Designing a nanobody against a Sphingobacterium IPExxxVDY family protein

How can a few loops complement a surface that mixes aromatic rings and aliphatic side chains with charges of both signs? That is the chemical problem posed by this site on an IPExxxVDY family protein from Sphingobacterium, whose sequence here may represent a single domain. The binder is a 113-residue nanobody. All structures and binding effects below come from computation, not experiment.

Target sequence: MNNYKIFCLDNSELAQYEAYSKGYRSDIYVLLNGEYYHLYFYNIIRLRQDFDCEFKDYGYFSVEPNLILVKEVKLDFIEKTVQMLISDSYFDRIRPVQIPSHHVEQLQDLI

Starting nanobody: DVQLVESGGGLVQPGGSLRLSCAASESIFGGYDMAWYRQGPGEQRELVAVIGYPRSRDYADSVKGRFTISRDNAKNMVYLLMSNLRPEDTAVYYCNRYRGEPWGQGTQVTVSS

Here is the predicted structure of the unmutated complex.
Amino acid sequence: MNNYKIFCLDNSELAQYEAYSKGYRSDIYVLLNGEYYHLYFYNIIRLRQDFDCEFKDYGYFSVEPNLILVKEVKLDFIEKTVQMLISDSYFDRIRPVQIPSHHVEQLQDLI
Amino acid sequence: DVQLVESGGGLVQPGGSLRLSCAASESIFGGYDMAWYRQGPGEQRELVAVIGYPRSRDYADSVKGRFTISRDNAKNMVYLLMSNLRPEDTAVYYCNRYRGEPWGQGTQVTVSS
Repeated sequence: MNNYKIFCLDNSELAQYEAYSKGYRSDIYVLLNGEYYHLYFYNIIRLRQDFDCEFKDYGYFSVEPNLILVKEVKLDFIEKTVQMLISDSYFDRIRPVQIPSHHVEQLQDLI
Repeated sequence: DVQLVESGGGLVQPGGSLRLSCAASESIFGGYDMAWYRQGPGEQRELVAVIGYPRSRDYADSVKGRFTISRDNAKNMVYLLMSNLRPEDTAVYYCNRYRGEPWGQGTQVTVSS
């Protein structure tokens, strides 16, 4: 039985619109089996932009295991994607993050 | 509470460069987007640049190609490298979480001959 929750730092309508519009969101945390996992989401258009920028500046773009590519950076896509990642045991392959207790209070339910 | 202290401002000639620093009193929570803002004389505060995790960046059109935002989460630092400075870049520059409050004192940048 997977006991999980999905959090963000800003669940306002403005934050949702901006993430969708720019195709990027880095404030998603999944609590799964007592551990927090940090994810950041891209759509393909934004990933291409950031690749071009990083390549120009540094000559490479580092693809991290917690980078998740979705069709649209929207709450329903994020939620469904996290559910699928859990069912695929994806979080067994990435490292959890430490969140200081005073920062846990800043987490907001995604939905 | 996280306190943010801006530094690195000064007087510089047009075409010059300057690097601003923003020090946090505690670890920057990695999911926060961090930003630089500026407020020129008699103007409203405006967004200059935003940086997300790990390094996704957005810029105001007026500074694209001239300014570079960066972050060092291990050192709790955010930077703004300003190049090819113009008189219209004269302002007090502030660092904060994107859409965050409250504001620090800022650091004055003056671009003048």

Residues are numbered sequentially along each chain, without an antibody numbering scheme. Each variant substitutes one nanobody residue and is compared with the baseline, the best design so far.

Problem. What does Pro54→Arg do in CDR2?

Solution. It is predicted to weaken binding sharply. The proline rests against target Tyr40, whereas the arginine variant cannot be placed reliably. Proline restrains a loop and offers a compact nonpolar surface, and a long, flexible cation probably replaces neither function.

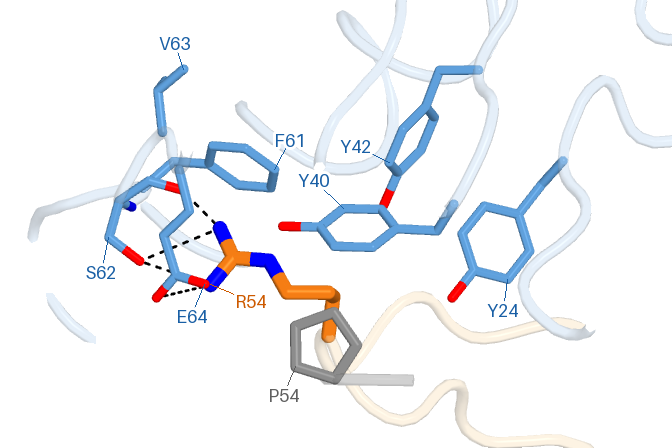
Pro54→Arg near target Tyr24, Tyr40 and Glu64, with the old side chain gray, the new one orange and target residues blue. The close-ups each come from a single predicted structure, whose polar contacts are dashed; the description keeps to bonds found in a majority of the models.

Problem. How does Phe29→Met fare in CDR1?

Solution. Computed binding goes up, and Met29 enters the baseline. Both side chains nestle against target Leu9, Tyr29, Ile99 and His103, but methionine trades target Leu107 for Gln106. Nanobody Tyr53 also gains a hydrogen bond to target Glu64. A flexible thioether may fit this largely hydrophobic patch better than a rigid ring.

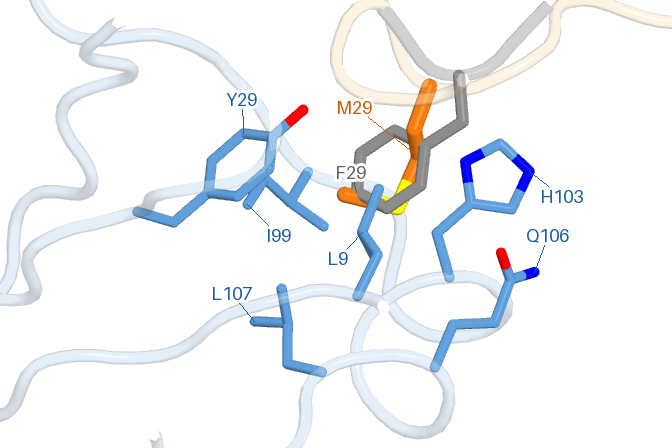
Phe29→Met with target Leu9, Tyr29, Ile99, His103, Gln106 and Leu107.

Problem. With Met29 present, what comes of Pro54→Arg?

Solution. The variant ranks far worse. Proline's contact with target Tyr40 again gives way to a complex with no dependable arrangement, so the change in CDR1 offers no rescue.

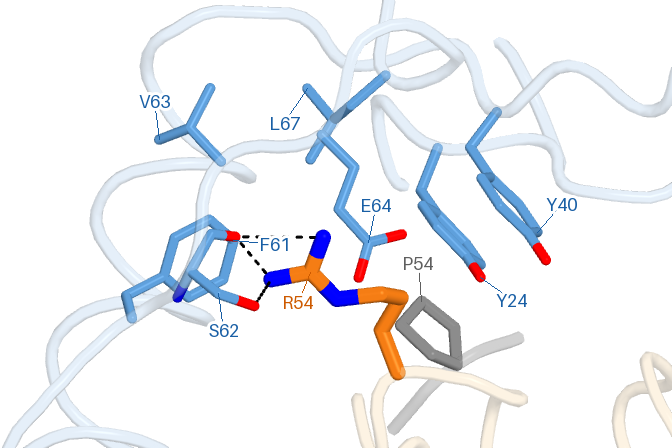
Pro54→Arg with target Tyr24, Tyr40, Phe61 and Glu64.

Problem. What follows from Arg97→Tyr in CDR3?

Solution. Computed binding drops steeply. The arginine only grazes target Gln106, and the tyrosine finds no lasting partner. Nanobody Met29 loses target Leu9 and Gln106, while nanobody Gly31 loses its backbone hydrogen bond to target Ser26. The arginine may therefore help indirectly, by supporting CDR1.

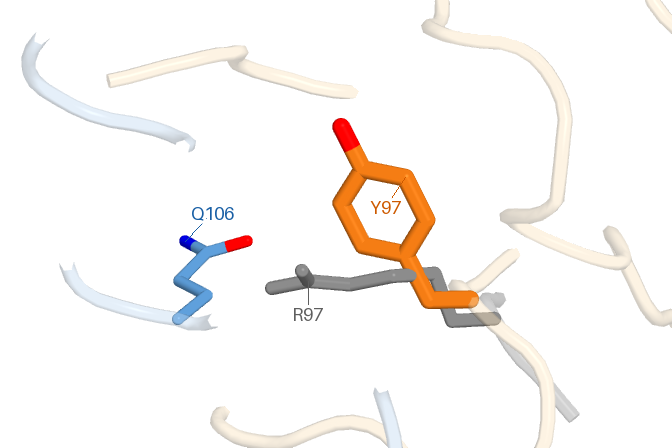
Arg97→Tyr beside target Gln106.

Problem. What is the effect of Gly52→Asp in CDR2?

Solution. This variant is predicted to bind much more weakly. Glycine just brushes target Tyr24; aspartate presses against that ring and forms salt bridges with target Lys22 and Arg46. However, nanobody Arg57 loses its backbone hydrogen bond to that same arginine. The added side chain plausibly crowds the loop, at a cost that the charge pairs cannot repay.

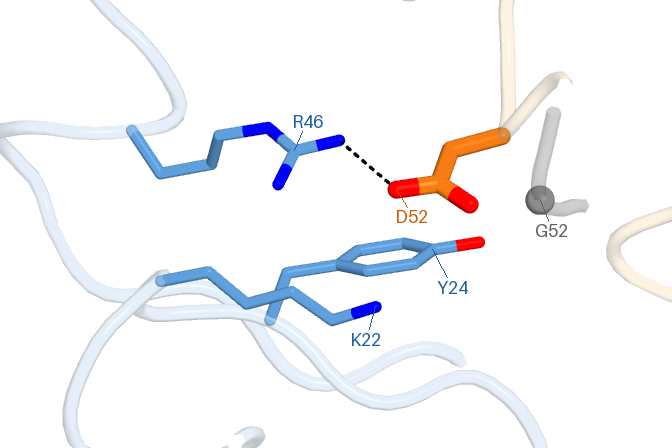
Gly52→Asp with target Lys22, Tyr24 and Arg46.

Problem. Where does Gly31→Arg in CDR1 leave the design?

Solution. It ranks far worse. Glycine's backbone hydrogen-bonds to target Ser26 and Tyr29. Arginine keeps only the latter bond and adds one to the backbone of target Gln98, while nanobody Arg97 gains one to target Gln106. Yet nanobody Met29 comes away from target Leu9, Tyr29 and Ile99, suggesting that the new side chain unseats its neighbor.

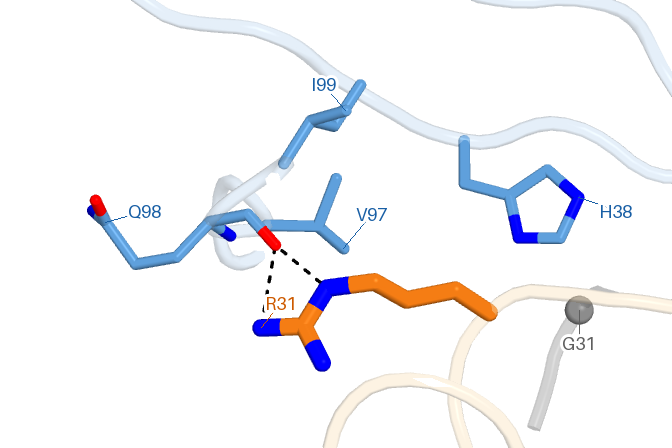
Gly31→Arg near target His38, Gln98 and Ile99, with the old binder laid onto the new pose.

Problem. And Tyr32→Lys, next along CDR1?

Solution. Computed binding goes down. Lysine retains the contact with target Leu9 and the hydrogen bond to target Gln106, but not the ring's packing against that glutamine. Nanobody Gly31 and Asp33 lose their hydrogen bonds to target Ser26 and, for Gly31, Tyr29, despite new contacts at nanobody Met29 and Gly30. The broad ring may steady the loop better than a thin chain.

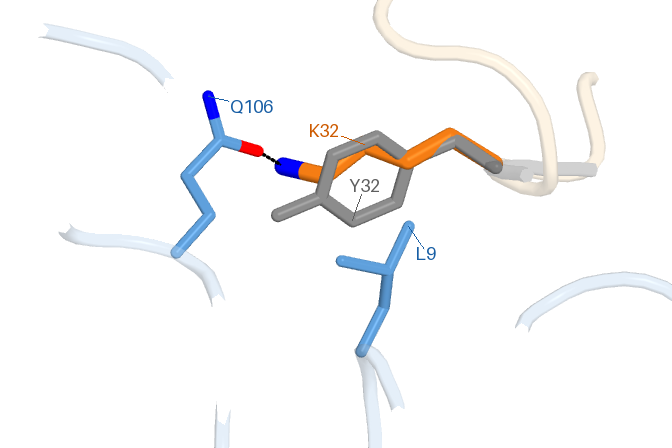
Tyr32→Lys with target Leu9 and Gln106.

Problem. What happens with Gly31→Asn?

Solution. The substitution is predicted to weaken binding greatly. The pose moves, and asparagine hydrogen-bonds to target Tyr29, His38 and Gln98, giving up target Ser26. Nanobody Tyr32 picks up target Tyr29 and His103, but nanobody Met29 loses the same three partners as with arginine. Even a modest side chain seems disruptive here.

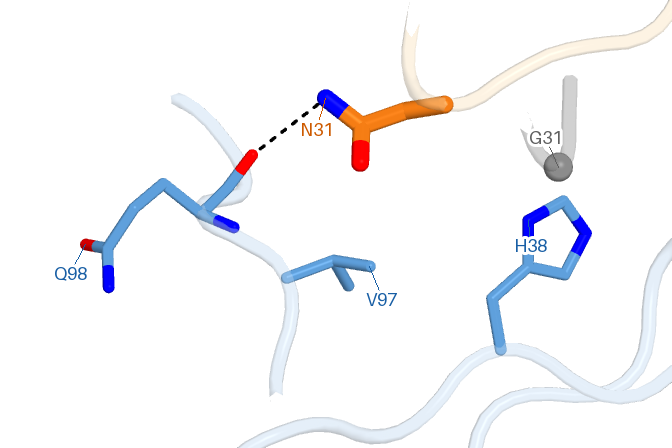
Gly31→Asn near target His38, Val97 and Gln98, with the old binder laid onto the new pose.

Problem. How about Gly31→Trp?

Solution. Computed binding falls a long way. The indole lies against target Tyr29, Val97, Gln98, Pro100 and His103, yet the bond to target Ser26 disappears and nanobody Met29 sheds those three partners once more. Charged, polar and aromatic replacements share this pattern, which suggests that the loop needs glycine's small size or backbone freedom.

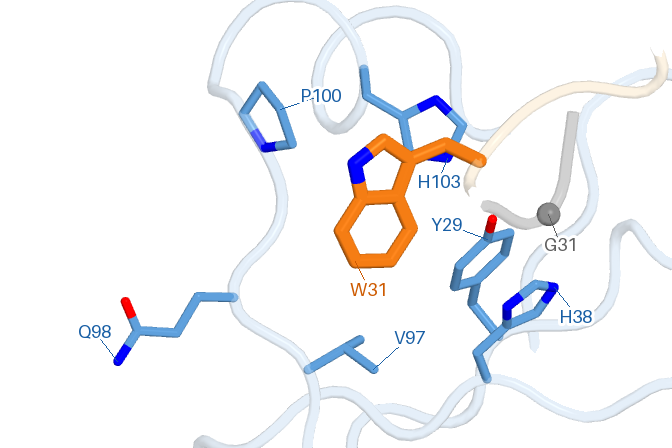
Gly31→Trp with target Tyr29, Val97, Pro100 and His103, with the old binder laid onto the new pose.

Problem. What does Tyr53→Asn change in CDR2?

Solution. Predicted binding is about the same, and the baseline keeps tyrosine. Asparagine preserves the backbone hydrogen bond to target Tyr24 and the packing against target Tyr40, while dropping target His38 and Glu64. Nanobody Pro54 gains target Tyr42 as nanobody Arg55 loses target Tyr58. The ring itself appears dispensable.

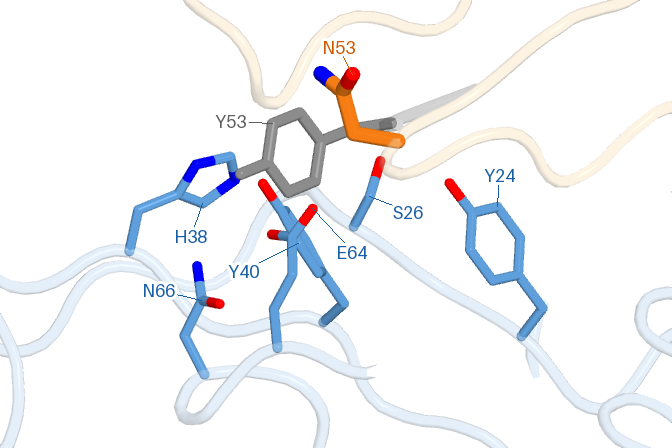
Tyr53→Asn with target Tyr24, His38, Tyr40 and Glu64.

Problem. What results from Tyr53→Arg?

Solution. The variant is expected to bind far more weakly. Arginine also keeps target Tyr24 and Tyr40, and it forms a salt bridge with target Glu64. But CDR1 rearranges, and nanobody Met29 leaves target Leu9, Tyr29 and Ile99. Since asparagine is tolerated, the likely trouble is arginine's length or charge rather than the missing ring.

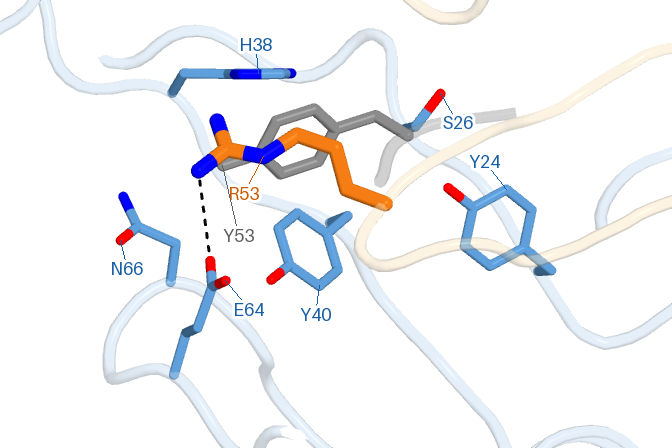
Tyr53→Arg with target Tyr24, His38, Tyr40 and Glu64.

Problem. How does the design respond to Glu26→Lys in CDR1?

Solution. It ranks much worse. The glutamate makes only glancing contact with target His102, and the lysine variant yields no trustworthy pose. Charge reversal may be unfavorable near the target's histidines, but so light a contact does not explain so large a loss.

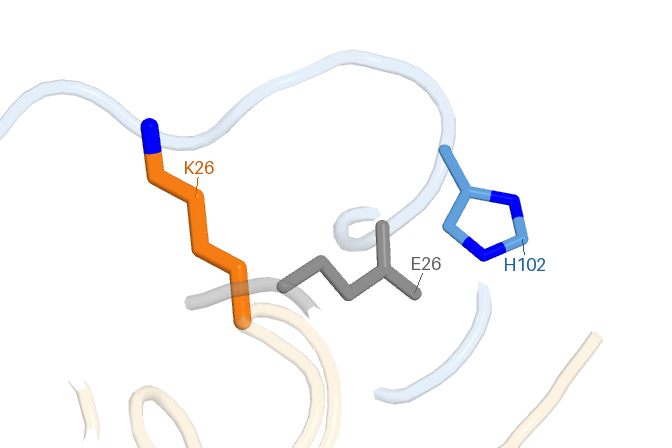
Glu26→Lys near target His102, with the variant laid onto the earlier design's pose.

Problem. What about Tyr98→Asn in CDR3?

Solution. This is predicted to weaken binding. Tyrosine hydrogen-bonds to target Glu18, which the shorter asparagine scarcely reaches. Hydrogen bonds from nanobody Gly31, Asp33 and Tyr53 also go, despite gains at nanobody Met29 and Gly30. Being polar is apparently insufficient without the necessary length.

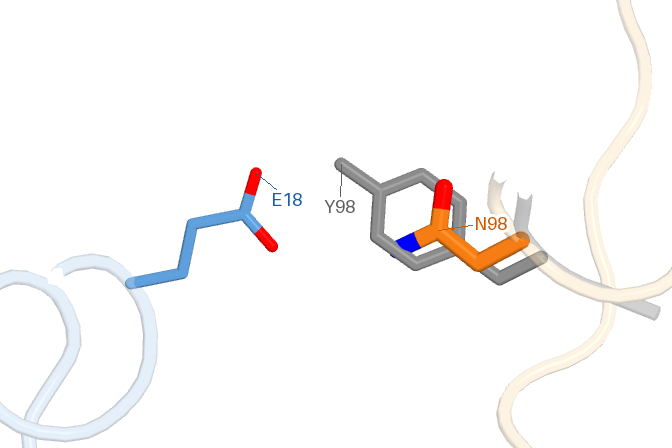
Tyr98→Asn beside target Glu18.

Problem. What does Gly30→Ser bring to CDR1?

Solution. The variant is predicted to bind more tightly, and Ser30 joins Met29 in the baseline. Glycine lightly meets target Tyr29 and His38; serine adds only a faint contact with target Ser26. Nanobody Asp33 and Tyr53 even lose hydrogen bonds, to target Ser26 and Glu64 respectively. The contacts do not account for the gain, though serine might limit the loop's flexibility.

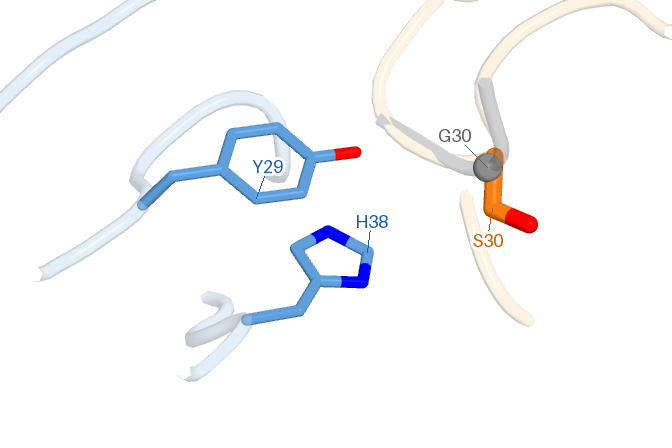
Gly30→Ser with target Tyr29 and His38.

Problem. What is the outcome of Arg99→Lys in CDR3?

Solution. Computed binding goes down sharply. Arginine lies against target Leu14 and pairs with target Glu18. Lysine keeps that salt bridge and adds one to target Asp10, but abandons the leucine. The pose shifts, and nanobody Met29 loses target Leu9, Tyr29 and Ile99. Arginine's reach and flat guanidinium group seem to matter beyond its charge.

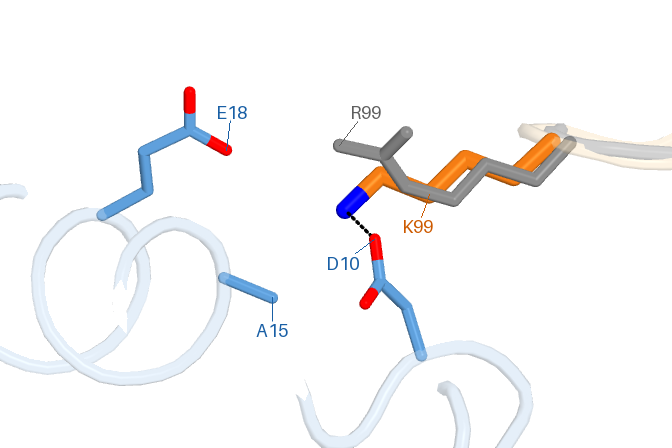
Arg99→Lys with target Asp10, Ala15 and Glu18, with the old binder laid onto the new pose.

Problem. How does Gly52→Leu compare with the baseline?

Solution. It ranks far worse. Where glycine sits lightly beside target Tyr24, leucine leaves the complex without a credible pose. Together with the aspartate result, this suggests too little room for either side chain, whatever its polarity.

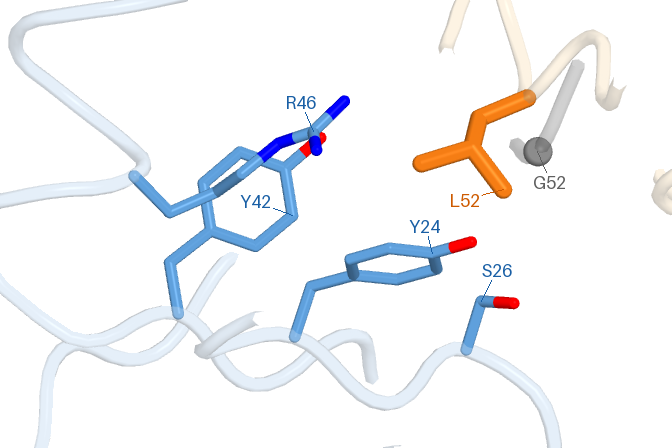
Gly52→Leu with target Tyr24, Ser26, Tyr42 and Arg46.

Problem. What does Asp33→Glu do in CDR1?

Solution. It is predicted to strengthen binding, and Glu33 is carried forward. Both acids form a salt bridge with target Lys22. The extra methylene may allow a more relaxed geometry, although the unchanged partner cannot establish this.

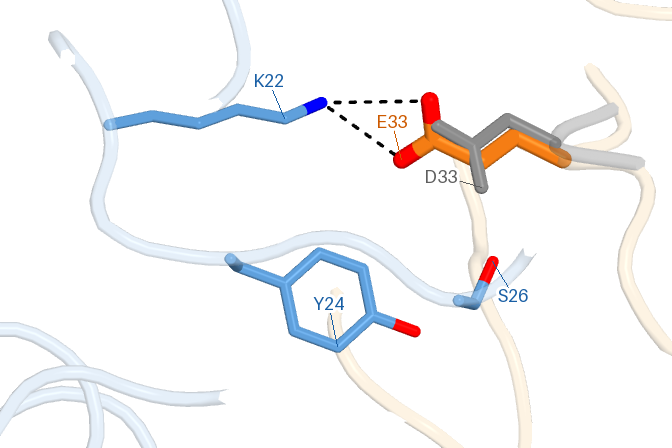
Asp33→Glu with target Lys22, Tyr24 and Ser26.

The best design overall carries Phe29→Met/Gly30→Ser/Asp33→Glu, all in CDR1. It ranks far better than the starting nanobody, and its interface is predicted with confidence.

Final nanobody: DVQLVESGGGLVQPGGSLRLSCAASESIMSGYEMAWYRQGPGEQRELVAVIGYPRSRDYADSVKGRFTISRDNAKNMVYLLMSNLRPEDTAVYYCNRYRGEPWGQGTQVTVSS

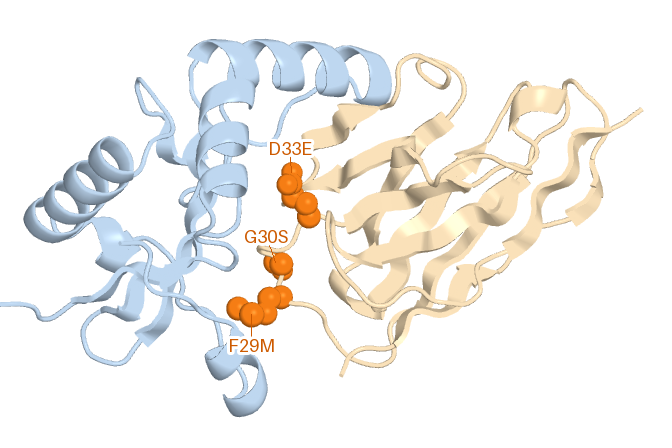
The whole final complex, with the target pale blue, the binder pale orange and the side chains that differ from the start as orange spheres.

What, then, does this target want? In CDR1, the predictions favor flexible, hydrophobic Met29 against target Leu9, Tyr29 and Ile99, followed by small Ser30, unsubstituted Gly31 and aromatic Tyr32. They prefer the longer acid, Glu33, opposite target Lys22, and glutamate over lysine at nanobody position 26.

In CDR2, they favor Gly52 beside target Tyr24 and Pro54 against target Tyr40, with tyrosine or asparagine between them. Nanobody Arg55, Ser56, Arg57 and Asp58 complement target Arg46, Asp50, Glu54 and Asp57 in the model, though these positions remain untested. In CDR3, the predictions favor retaining Arg97, along with Tyr98 and Arg99, whose long side chains reach target Glu18.

The predictions disfavor side chains at nanobody positions 31 and 52, arginine at 53 or 54, and lysine at 32 or 99. Above all, they argue against adding a salt bridge or hydrogen bond at the expense of nanobody Met29's hydrophobic seat.